The surface this binder covers is formed by a loop near the start of the target chain, a neighbouring stretch of helix, and the turn and strand that follow that helix. The target is an HTH iclR-type domain-containing protein from Actinomycetes, possibly just one domain of it, and the binder is an 88-residue minibinder with four helices. All structures and outcomes here are model predictions, and none comes from an experiment.

Target sequence: MSEIFPDKFTPIERTIVGEAAALLALLGSHSMSVGQLYTEHRQTEASSTYDSFAAALTLLYGAGVLDYRDQIVRVT

Starting binder sequence: SDDDDEEERRELIRLFKKLAKALFRAIAKAAGMPIDEEEIERFAEYFARMDAREIKKILRILARSRNPEIRKLAKELLEVVEKLEKLA

Predicted starting complex, target first:
């Protein structure tokens, strides 16, 4: 659940990288607030916690593929 | 020939995995997250087996990254994927 990458005990669906990919897919070409993104993400990934979501979002922002302005997030 | 194509395919897969590991290290470093080489190796193996269309979607996003190292590696990986598709 808090693993960044897959291993023999953690499939990709339960990793930070996997969650980040899901957030990218959910965002697509849209813009939304962080809160809205989390709410929508939880609708399909009910096991996601705010901690894992925040880590995945941090990974995407660190990777330089998100724009964040006025509490709105979008893919660059 | 089929033998030449299979050898080239194996070489491209090895290159893909090498570049994928470098990309994931660069991402982890940029995000300030710990780097575990065993996990990076496993993810590179997983990434290499993904559907090429999904791989390209991810790589196209990374190719526009503000981070120049991530951008460069993503573009190199896209070239490798396209070469692998021509051999398929």
């Amino acid at each position: 659940m808090s693993e960044i990458f897959p291993d023999k005990f953690t499939p990709i669906e339960r990793t930070i990288v996997g969650e980040a990919a899901a957030l990218l897919a959910l965002l697509g070409s849209h813009s939304m607030s962080v809160g809205q993104l989390y709410t929508e993400h939880r609708q399909t990934e009910a096991s996601s916690t705010y901690d894992s979501f925040a880590a995945a979002l941090t990974l995407l922002y660190g990777a330089g593929v998100l724009d964040y302005r006025d509490q709105i997030v979008r893919v660059t | 020939s089929d033998d030449d194509d299979e050898e080239e395919r194996r070489e491209l897969i090895r290159l893909f995995k090498k570049l994928a590991k470098a990309l994931f290290r660069a991402i982890a470093k940029a995000a300030g997250m710990p780097i575990d080489e065993e996990e990076i190796e496993r993810f590179a193996e997983y990434f290499a087996r993904m559907d090429a269309r999904e791989i390209k979607k991810i790589l196209r996003i990374l190719a526009r990254s503000r981070n120049p190292e991530i951008r460069k590696l993503a573009k190199e990986l896209l070239e490798v994927v396209e070469k692998l598709e021509k051999l398929a």

Each candidate is made from, and compared with, the best design so far, initially the starting binder. Residues belong to the binder unless identified as the target's.

What happens with Tyr46Asn in helix 2 and Ser65Phe in the loop after helix 3? The candidate ranks far worse. Originally, Tyr46 rests against target Ile12, and Ser65 hydrogen-bonds to the backbone of target Ala63. Asparagine offers less nonpolar surface and phenylalanine has no hydroxyl, so either could be responsible. The model cannot place this binder reliably, leaving its new contacts unknown.

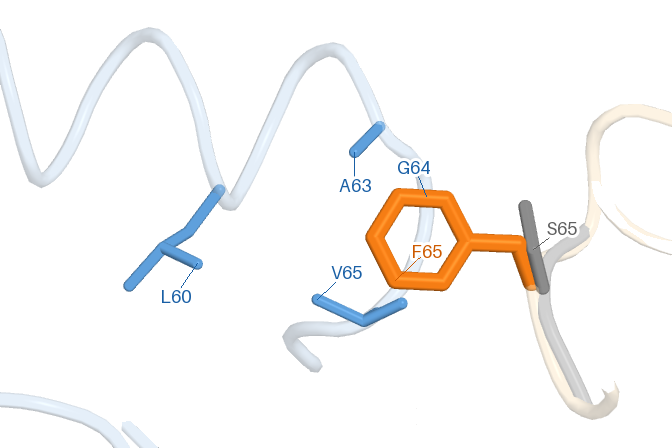
Ser65Phe, overlaid on the earlier pose near target Ala63 and Gly64, with the old side chain gray, the new one orange and target residues blue. These views use one predicted model apiece and draw its polar contacts as dashes; the description keeps to bonds found in a majority of the models.

How do Phe24Leu in helix 1 and the loop mutations Ser65Pro and Arg66Met fare? They are predicted to impair binding severely, and no dependable pose emerges. Phe24 has no lasting contact, but Arg66 hydrogen-bonds to the backbone of target Gly64 and Leu66 and forms a salt bridge with target Asp67. Methionine cannot supply that charge, while proline removes the serine hydroxyl and constrains the loop.

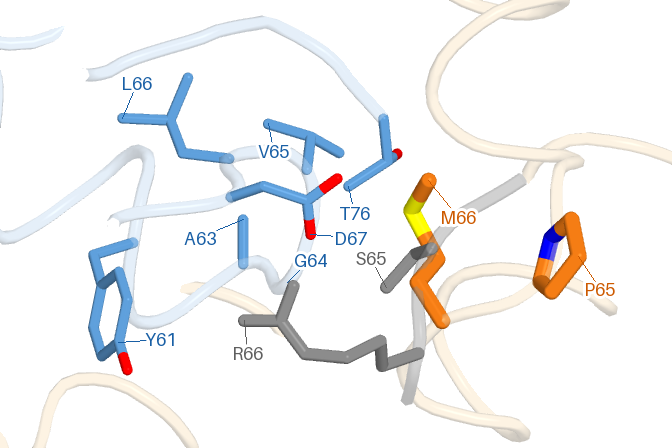
Arg66Met and Ser65Pro, overlaid on the earlier pose beside target Ala63, Gly64 and Asp67.

What about Ile40Leu in helix 2, with Leu62Thr and Arg64Tyr in helix 3? This combination ranks far lower. Before mutation, Ile40 lies against target Phe5, Leu62 grazes target Ala63 and Val65, and Arg64 hydrogen-bonds to the backbone of target Thr76. Tyrosine may be unable to reproduce that bond, but the uncertain placement prevents assigning blame.

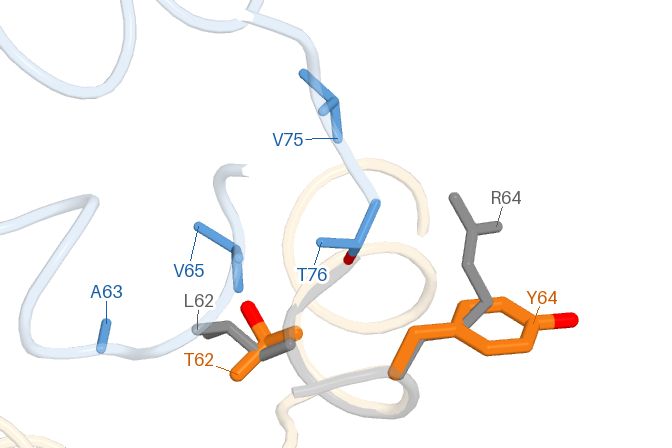
Leu62Thr and Arg64Tyr, overlaid on the earlier pose near target Val65 and Thr76.

What follows from Met33Lys, in the loop after helix 1, plus Arg42Lys and Phe43Leu in helix 2? Predicted binding is much poorer, with no convincing pose. Met33 normally nestles among target Ile4, Ala55, Thr58 and Leu59, a mostly nonpolar patch where a charge is probably unwelcome. The other mutations shrink side chains that meet target Asp7 (Arg42) and target Phe5, Pro6 and Val17 (Phe43).

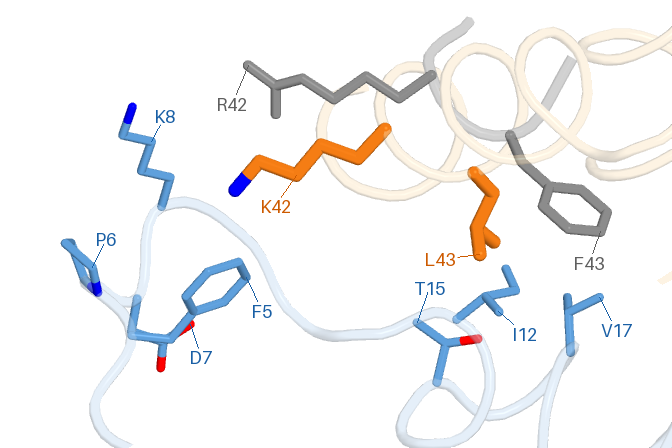
Phe43Leu and Arg42Lys, with target Phe5, Pro6, Asp7 and Val17.

Where does a candidate carrying Ile27Tyr in helix 1, Tyr46Gly and Arg66Glu land? It ranks far below the best design so far, and its position is unresolved. Tyrosine may crowd target Leu59 and Ala63, where Ile27 fits. Glycine removes the side chain touching target Ile12, and glutamate would face target Asp67 with a like charge.

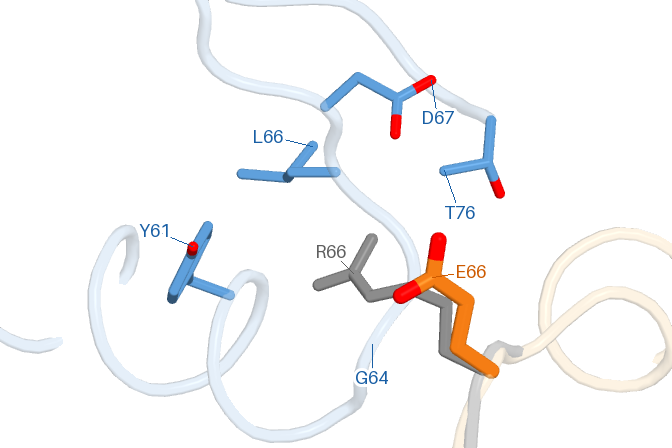
Arg66Glu, overlaid on the earlier pose near target Gly64, Leu66 and Asp67.

How does Phe24Tyr pair with Arg64Tyr? The pair ranks worse, again without a trustworthy pose. Since Phe24 makes no regular target contact, losing the arginine's bond to target Thr76 is the more visible explanation, although the added hydroxyl at position 24 could also matter.

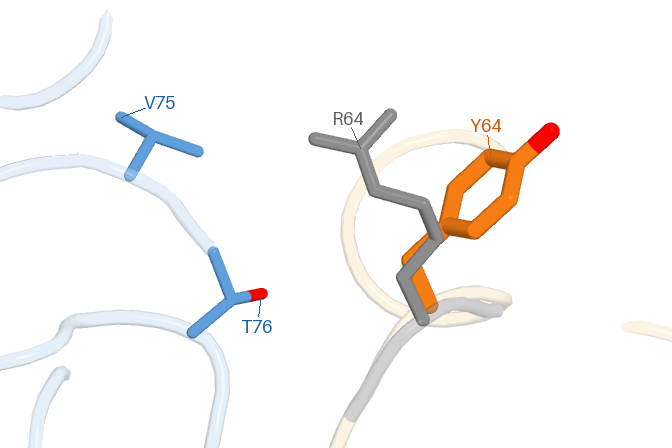
Arg64Tyr beside target Val75 and Thr76.

What is the effect of Glu39Asp in helix 2, Arg60Glu in helix 3 and Arg66Gly? The model predicts a large loss in binding and settles on no clear arrangement. Glu39 touches target Phe5 and sits near the acidic target Glu3 and Asp7, so aspartate preserves a possible repulsion. Arg60 has no consistent partner. Glycine gives up the salt bridge to target Asp67 and may loosen the loop.

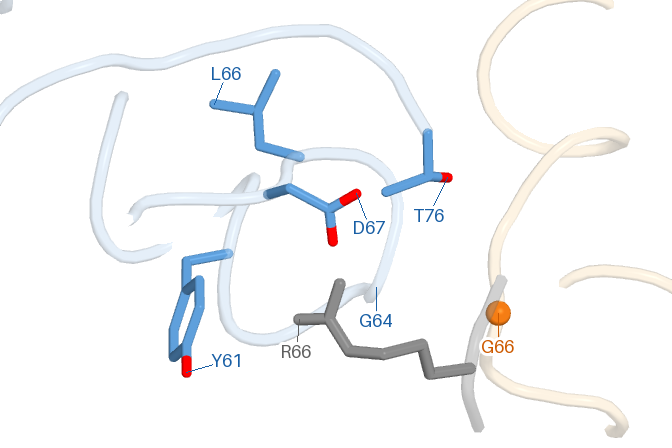
Arg66Gly with target Gly64, Leu66 and Asp67.

How does the binder respond to Ala31Tyr in helix 1 together with Ser65Asn? It ranks much worse and cannot be positioned with confidence. Ala31 just brushes target Thr58, Leu59 and Gly62, where a large ring may not fit. Asparagine can form hydrogen bonds, but perhaps not with the geometry serine presents to target Ala63.

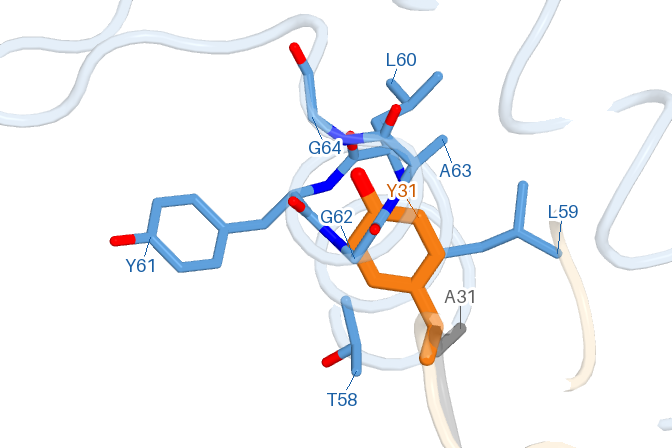
Ala31Tyr, overlaid on the earlier pose against target Thr58, Leu59 and Gly62.

What do Phe24Leu, Arg42Lys and Leu62Ala do together? They rank lower, though the complex remains interpretable. Lys42 only skims target Asp7, against which arginine packs, and Ala62 keeps a faint touch on target Val65 while losing target Ala63. Position 24 still has no stable contact. Smaller side chains may thin the interface or weaken the binder's own core.

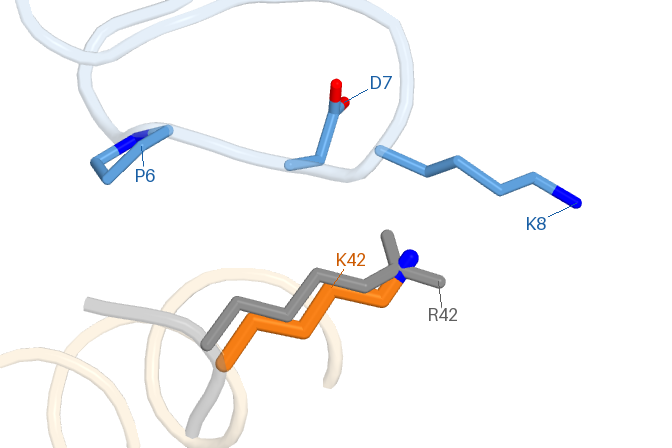
Arg42Lys near target Pro6, Asp7 and Lys8.

What comes of Met33Pro, Tyr46Leu and Arg64Asp? Binding is predicted to suffer greatly, and the pose is uncertain. Proline probably cannot reach across the patch between target Ile4 and Leu59 as methionine does. Leucine replaces the ring on target Ile12, and aspartate cannot donate arginine's hydrogen bond to target Thr76.

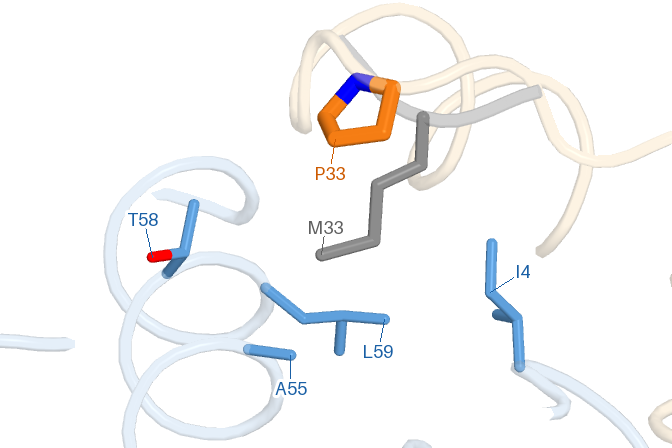
Met33Pro, overlaid on the earlier pose among target Ile4, Ala55, Thr58 and Leu59.

What about Ile35Met in the loop after helix 1, Arg42Asp, and Lys57Pro in helix 3? This candidate ranks better and becomes the best design so far, with all three mutations carried forward. Met35 lightly touches target Val17 and Leu59, whereas isoleucine has no steady partner. Asp42 leaves target Asp7 and grazes target Ile12, and position 57 has no lasting contact either way. Methionine's reach may help, but such faint contacts do not really explain the gain.

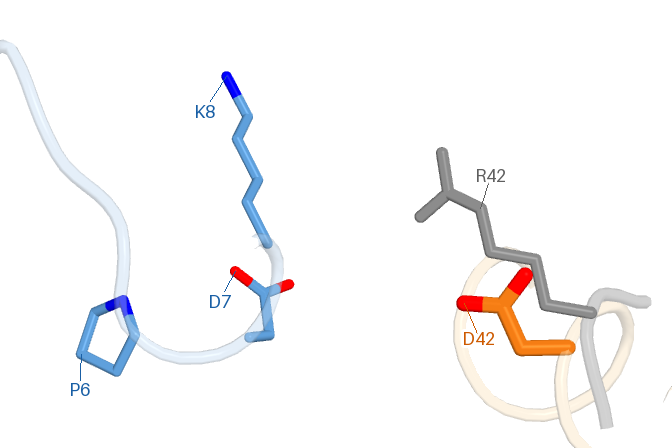
Arg42Asp with target Pro6, Asp7 and Lys8.

How do Ala31Gly and Tyr46Trp compare? They rank worse. Tryptophan keeps target Ile12 and adds target Pro6, but Gly31 hardly reaches target Leu59, on which alanine now rests. Ile27 also loses target Ala63, and Met33 loses target Thr58. The looser fit along the target helix plausibly outweighs the larger ring's extra contact.

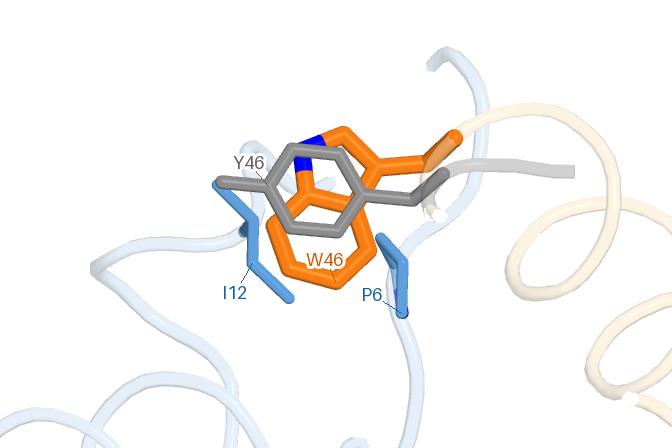
Tyr46Trp beside target Pro6 and Ile12.

What results from Phe43Leu, Arg64Gln and Arg66Gln? The ranking falls steeply, with no reliable placement. In the best design so far, Phe43 lies on target Ile12 and Val17, Arg64 only brushes target Thr76, and Arg66 pairs with target Asp67. Glutamine is polar but neutral, so the missing salt bridge is a reasonable suspect.

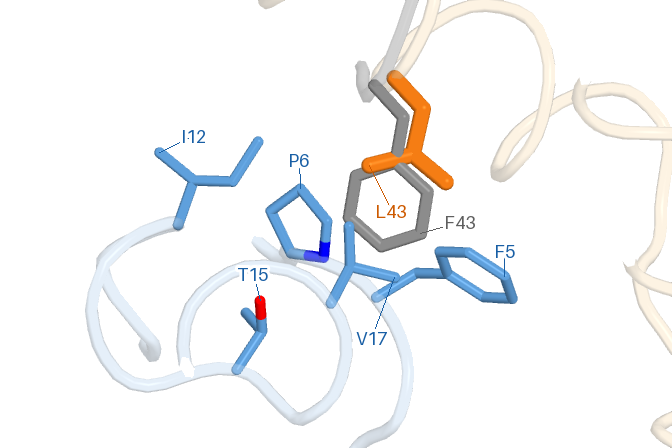
Phe43Leu near target Phe5, Pro6, Ile12 and Val17.

What happens with Ala26Thr in helix 1 and the loop mutations Asp36Ser and Asn67Arg? They are predicted to improve binding, and all three are kept. Asn67 merely grazes target Ala63, whereas Arg67 lies against target Gly62 and hydrogen-bonds to its backbone. Arginine's long, positive side chain suits the exposed carbonyls at a helix end. Ala31 also gains contact with target Thr58. Positions 26 and 36 make no regular target contact, so Arg67 is the likeliest contributor, though it is not tested alone.

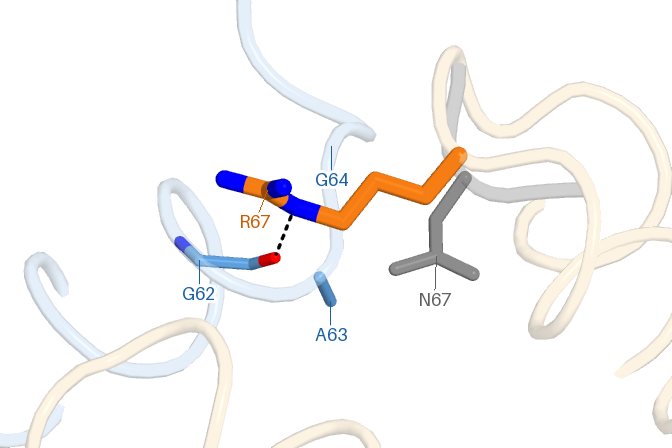
Asn67Arg with target Gly62, Ala63 and Gly64.

How does Asp42Arg fare alongside Ser65Leu and Arg66Gln? The candidate ranks far worse and lacks a credible pose. Asp42 has no stable contact to lose at this stage. Leucine and glutamine, however, remove the hydroxyl that serves target Ala63 and the charge that meets target Asp67, which may mask any effect at position 42.

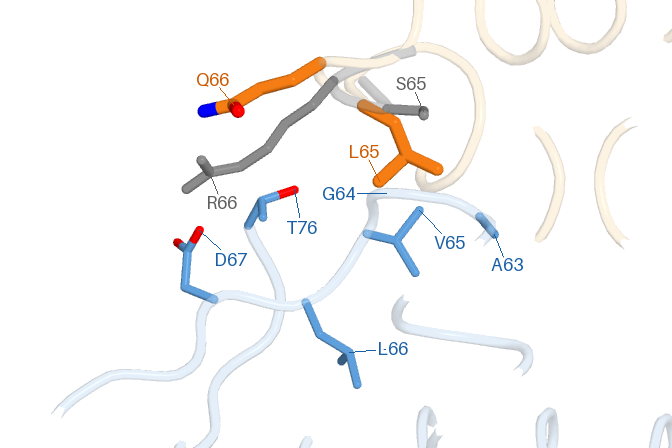
Ser65Leu and Arg66Gln, overlaid on the earlier pose near target Ala63, Gly64 and Asp67.

What do Arg64Ala, Ser65Ala and, in helix 4, Ile70Leu produce? They rank much lower, and the binder's location becomes unclear. Alanine side chains cannot hydrogen-bond to target Thr76 or Ala63, and leucine reshapes Ile70's contact with that same Ala63. Since alanine adds no bulk, crowding alone seems unlikely to explain the trouble with replacing Ser65.

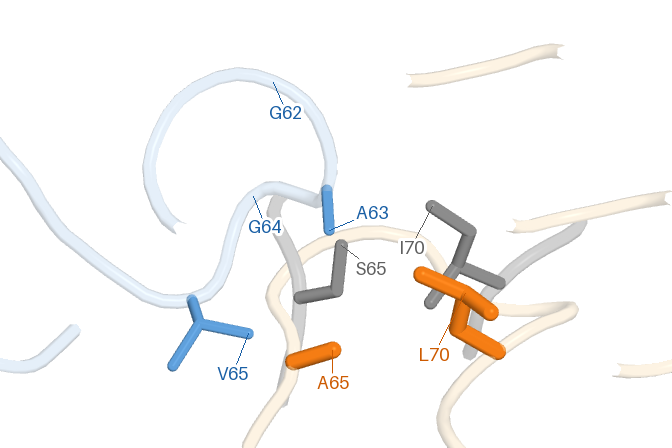
Ser65Ala and Ile70Leu around target Gly62, Ala63 and Gly64.

Where do Ala30Val in helix 1, Pro34Val in the following loop and Arg64Met leave the design? They leave it ranked far lower, with an ill-defined complex. Ala30 sits against target Gly62, where branched valine may be too bulky. Pro34 has no firm contact now but may shape its loop, and methionine forfeits the bond to target Thr76.

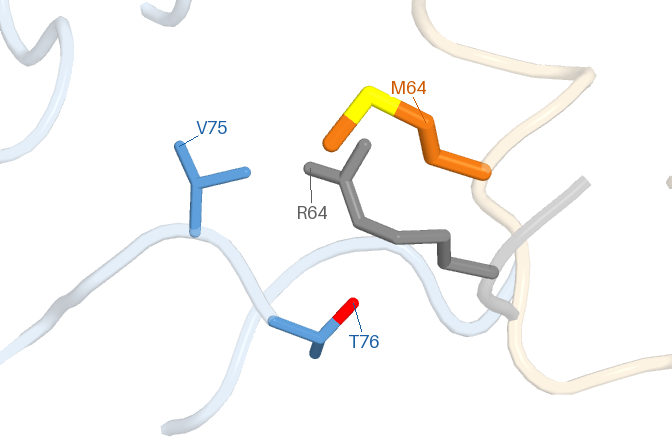
Arg64Met near target Val75 and Thr76.

What is the outcome of Asp42Arg with Phe43Ser? The pair ranks higher and is carried forward. Arg42 lies against target Asp7 and Phe9 and forms a salt bridge with that aspartate, contacts Asp42 lacks. Ser43 trades phenylalanine's contact with target Val17 for a hydrogen bond to the backbone of target Pro6.

The binder also shifts: Phe24 and Ile27 gain target Phe5, and Met33 gains target Ile4, while Phe24 loses target Val17, Ile27 loses target Ala63 and Ala31 loses target Thr58. A small polar residue may let the target's loop settle in a way leucine would not, but the two mutations share the credit.

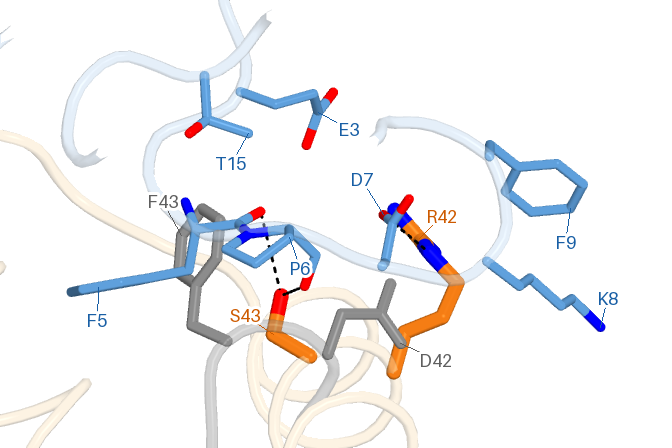
Phe43Ser and Asp42Arg with target Phe5, Pro6, Asp7 and Phe9.

What follows from Ala30Glu, Glu39Ser and Arg66Asn? They are predicted to impair binding greatly. Glu30 still meets target Gly62, and Ser39 removes a like charge near target Glu3. Asn66 retains the backbone hydrogen bond with target Gly64 but loses the salt bridge to target Asp67 and the contact with target Thr76. The pose moves, separating Phe24 and Ile27 from target Phe5, and Met33 from target Ile4. Backbone bonding at position 66 apparently does not suffice here.

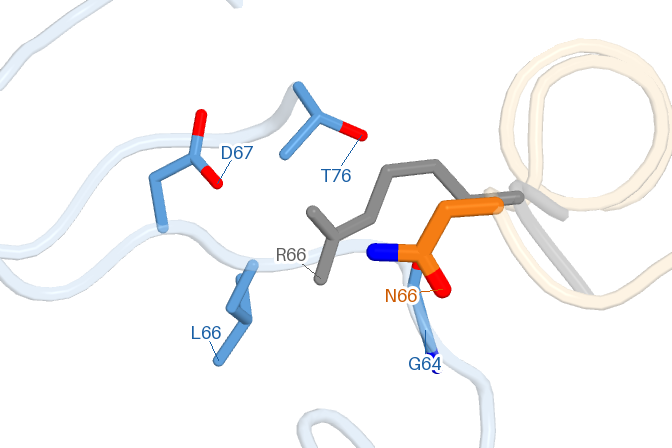
Arg66Asn with target Gly64, Leu66, Asp67 and Thr76.

The best design overall carries Ala26Thr, Ile35Met, Asp36Ser, Phe43Ser, Lys57Pro and Asn67Arg, with Arg42 restored. It ranks far better than the start, and its interface is predicted with confidence.

Final binder sequence: SDDDDEEERRELIRLFKKLAKALFRTIAKAAGMPMSEEEIERSAEYFARMDAREIKPILRILARSRRPEIRKLAKELLEVVEKLEKLA

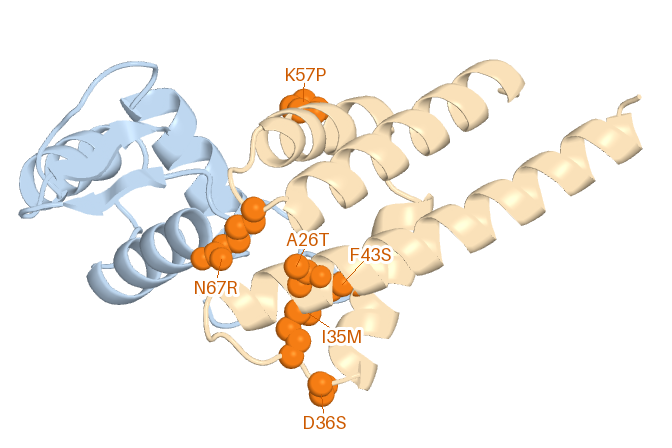
The whole final complex, with the target pale blue, the binder pale orange and side chains that differ from the start as orange spheres.

For this target, the predictions favor a polar binder loop at the end of the target helix: Ser65 and Arg67 hydrogen-bonding to the backbone of target Ala63 and Gly62, and Arg66 pairing with target Asp67. They also favor nonpolar support, with Met33 spanning target Ile4 to Leu59, Phe24, Ile27 and Met35 on target Phe5, Ile61 on target Leu24 and Val65, and Ile70 on target Ala63. Alanines at 30 and 31 fit closely against the target helix. Along the target's early loop, the preferred arrangement combines a positive Arg42 at target Asp7 with small, polar Ser43 and aromatic Tyr46 and Phe47 around target Pro6.

The predictions argue against replacing Ser65 or Arg66, putting charge or proline at 33, or altering the alanines at 30 and 31. Every candidate replacing Tyr46 or Arg64 also ranks lower, although Arg64 is not among the final interface contacts. Because mutations always come in groups, these preferences are inferences from combinations.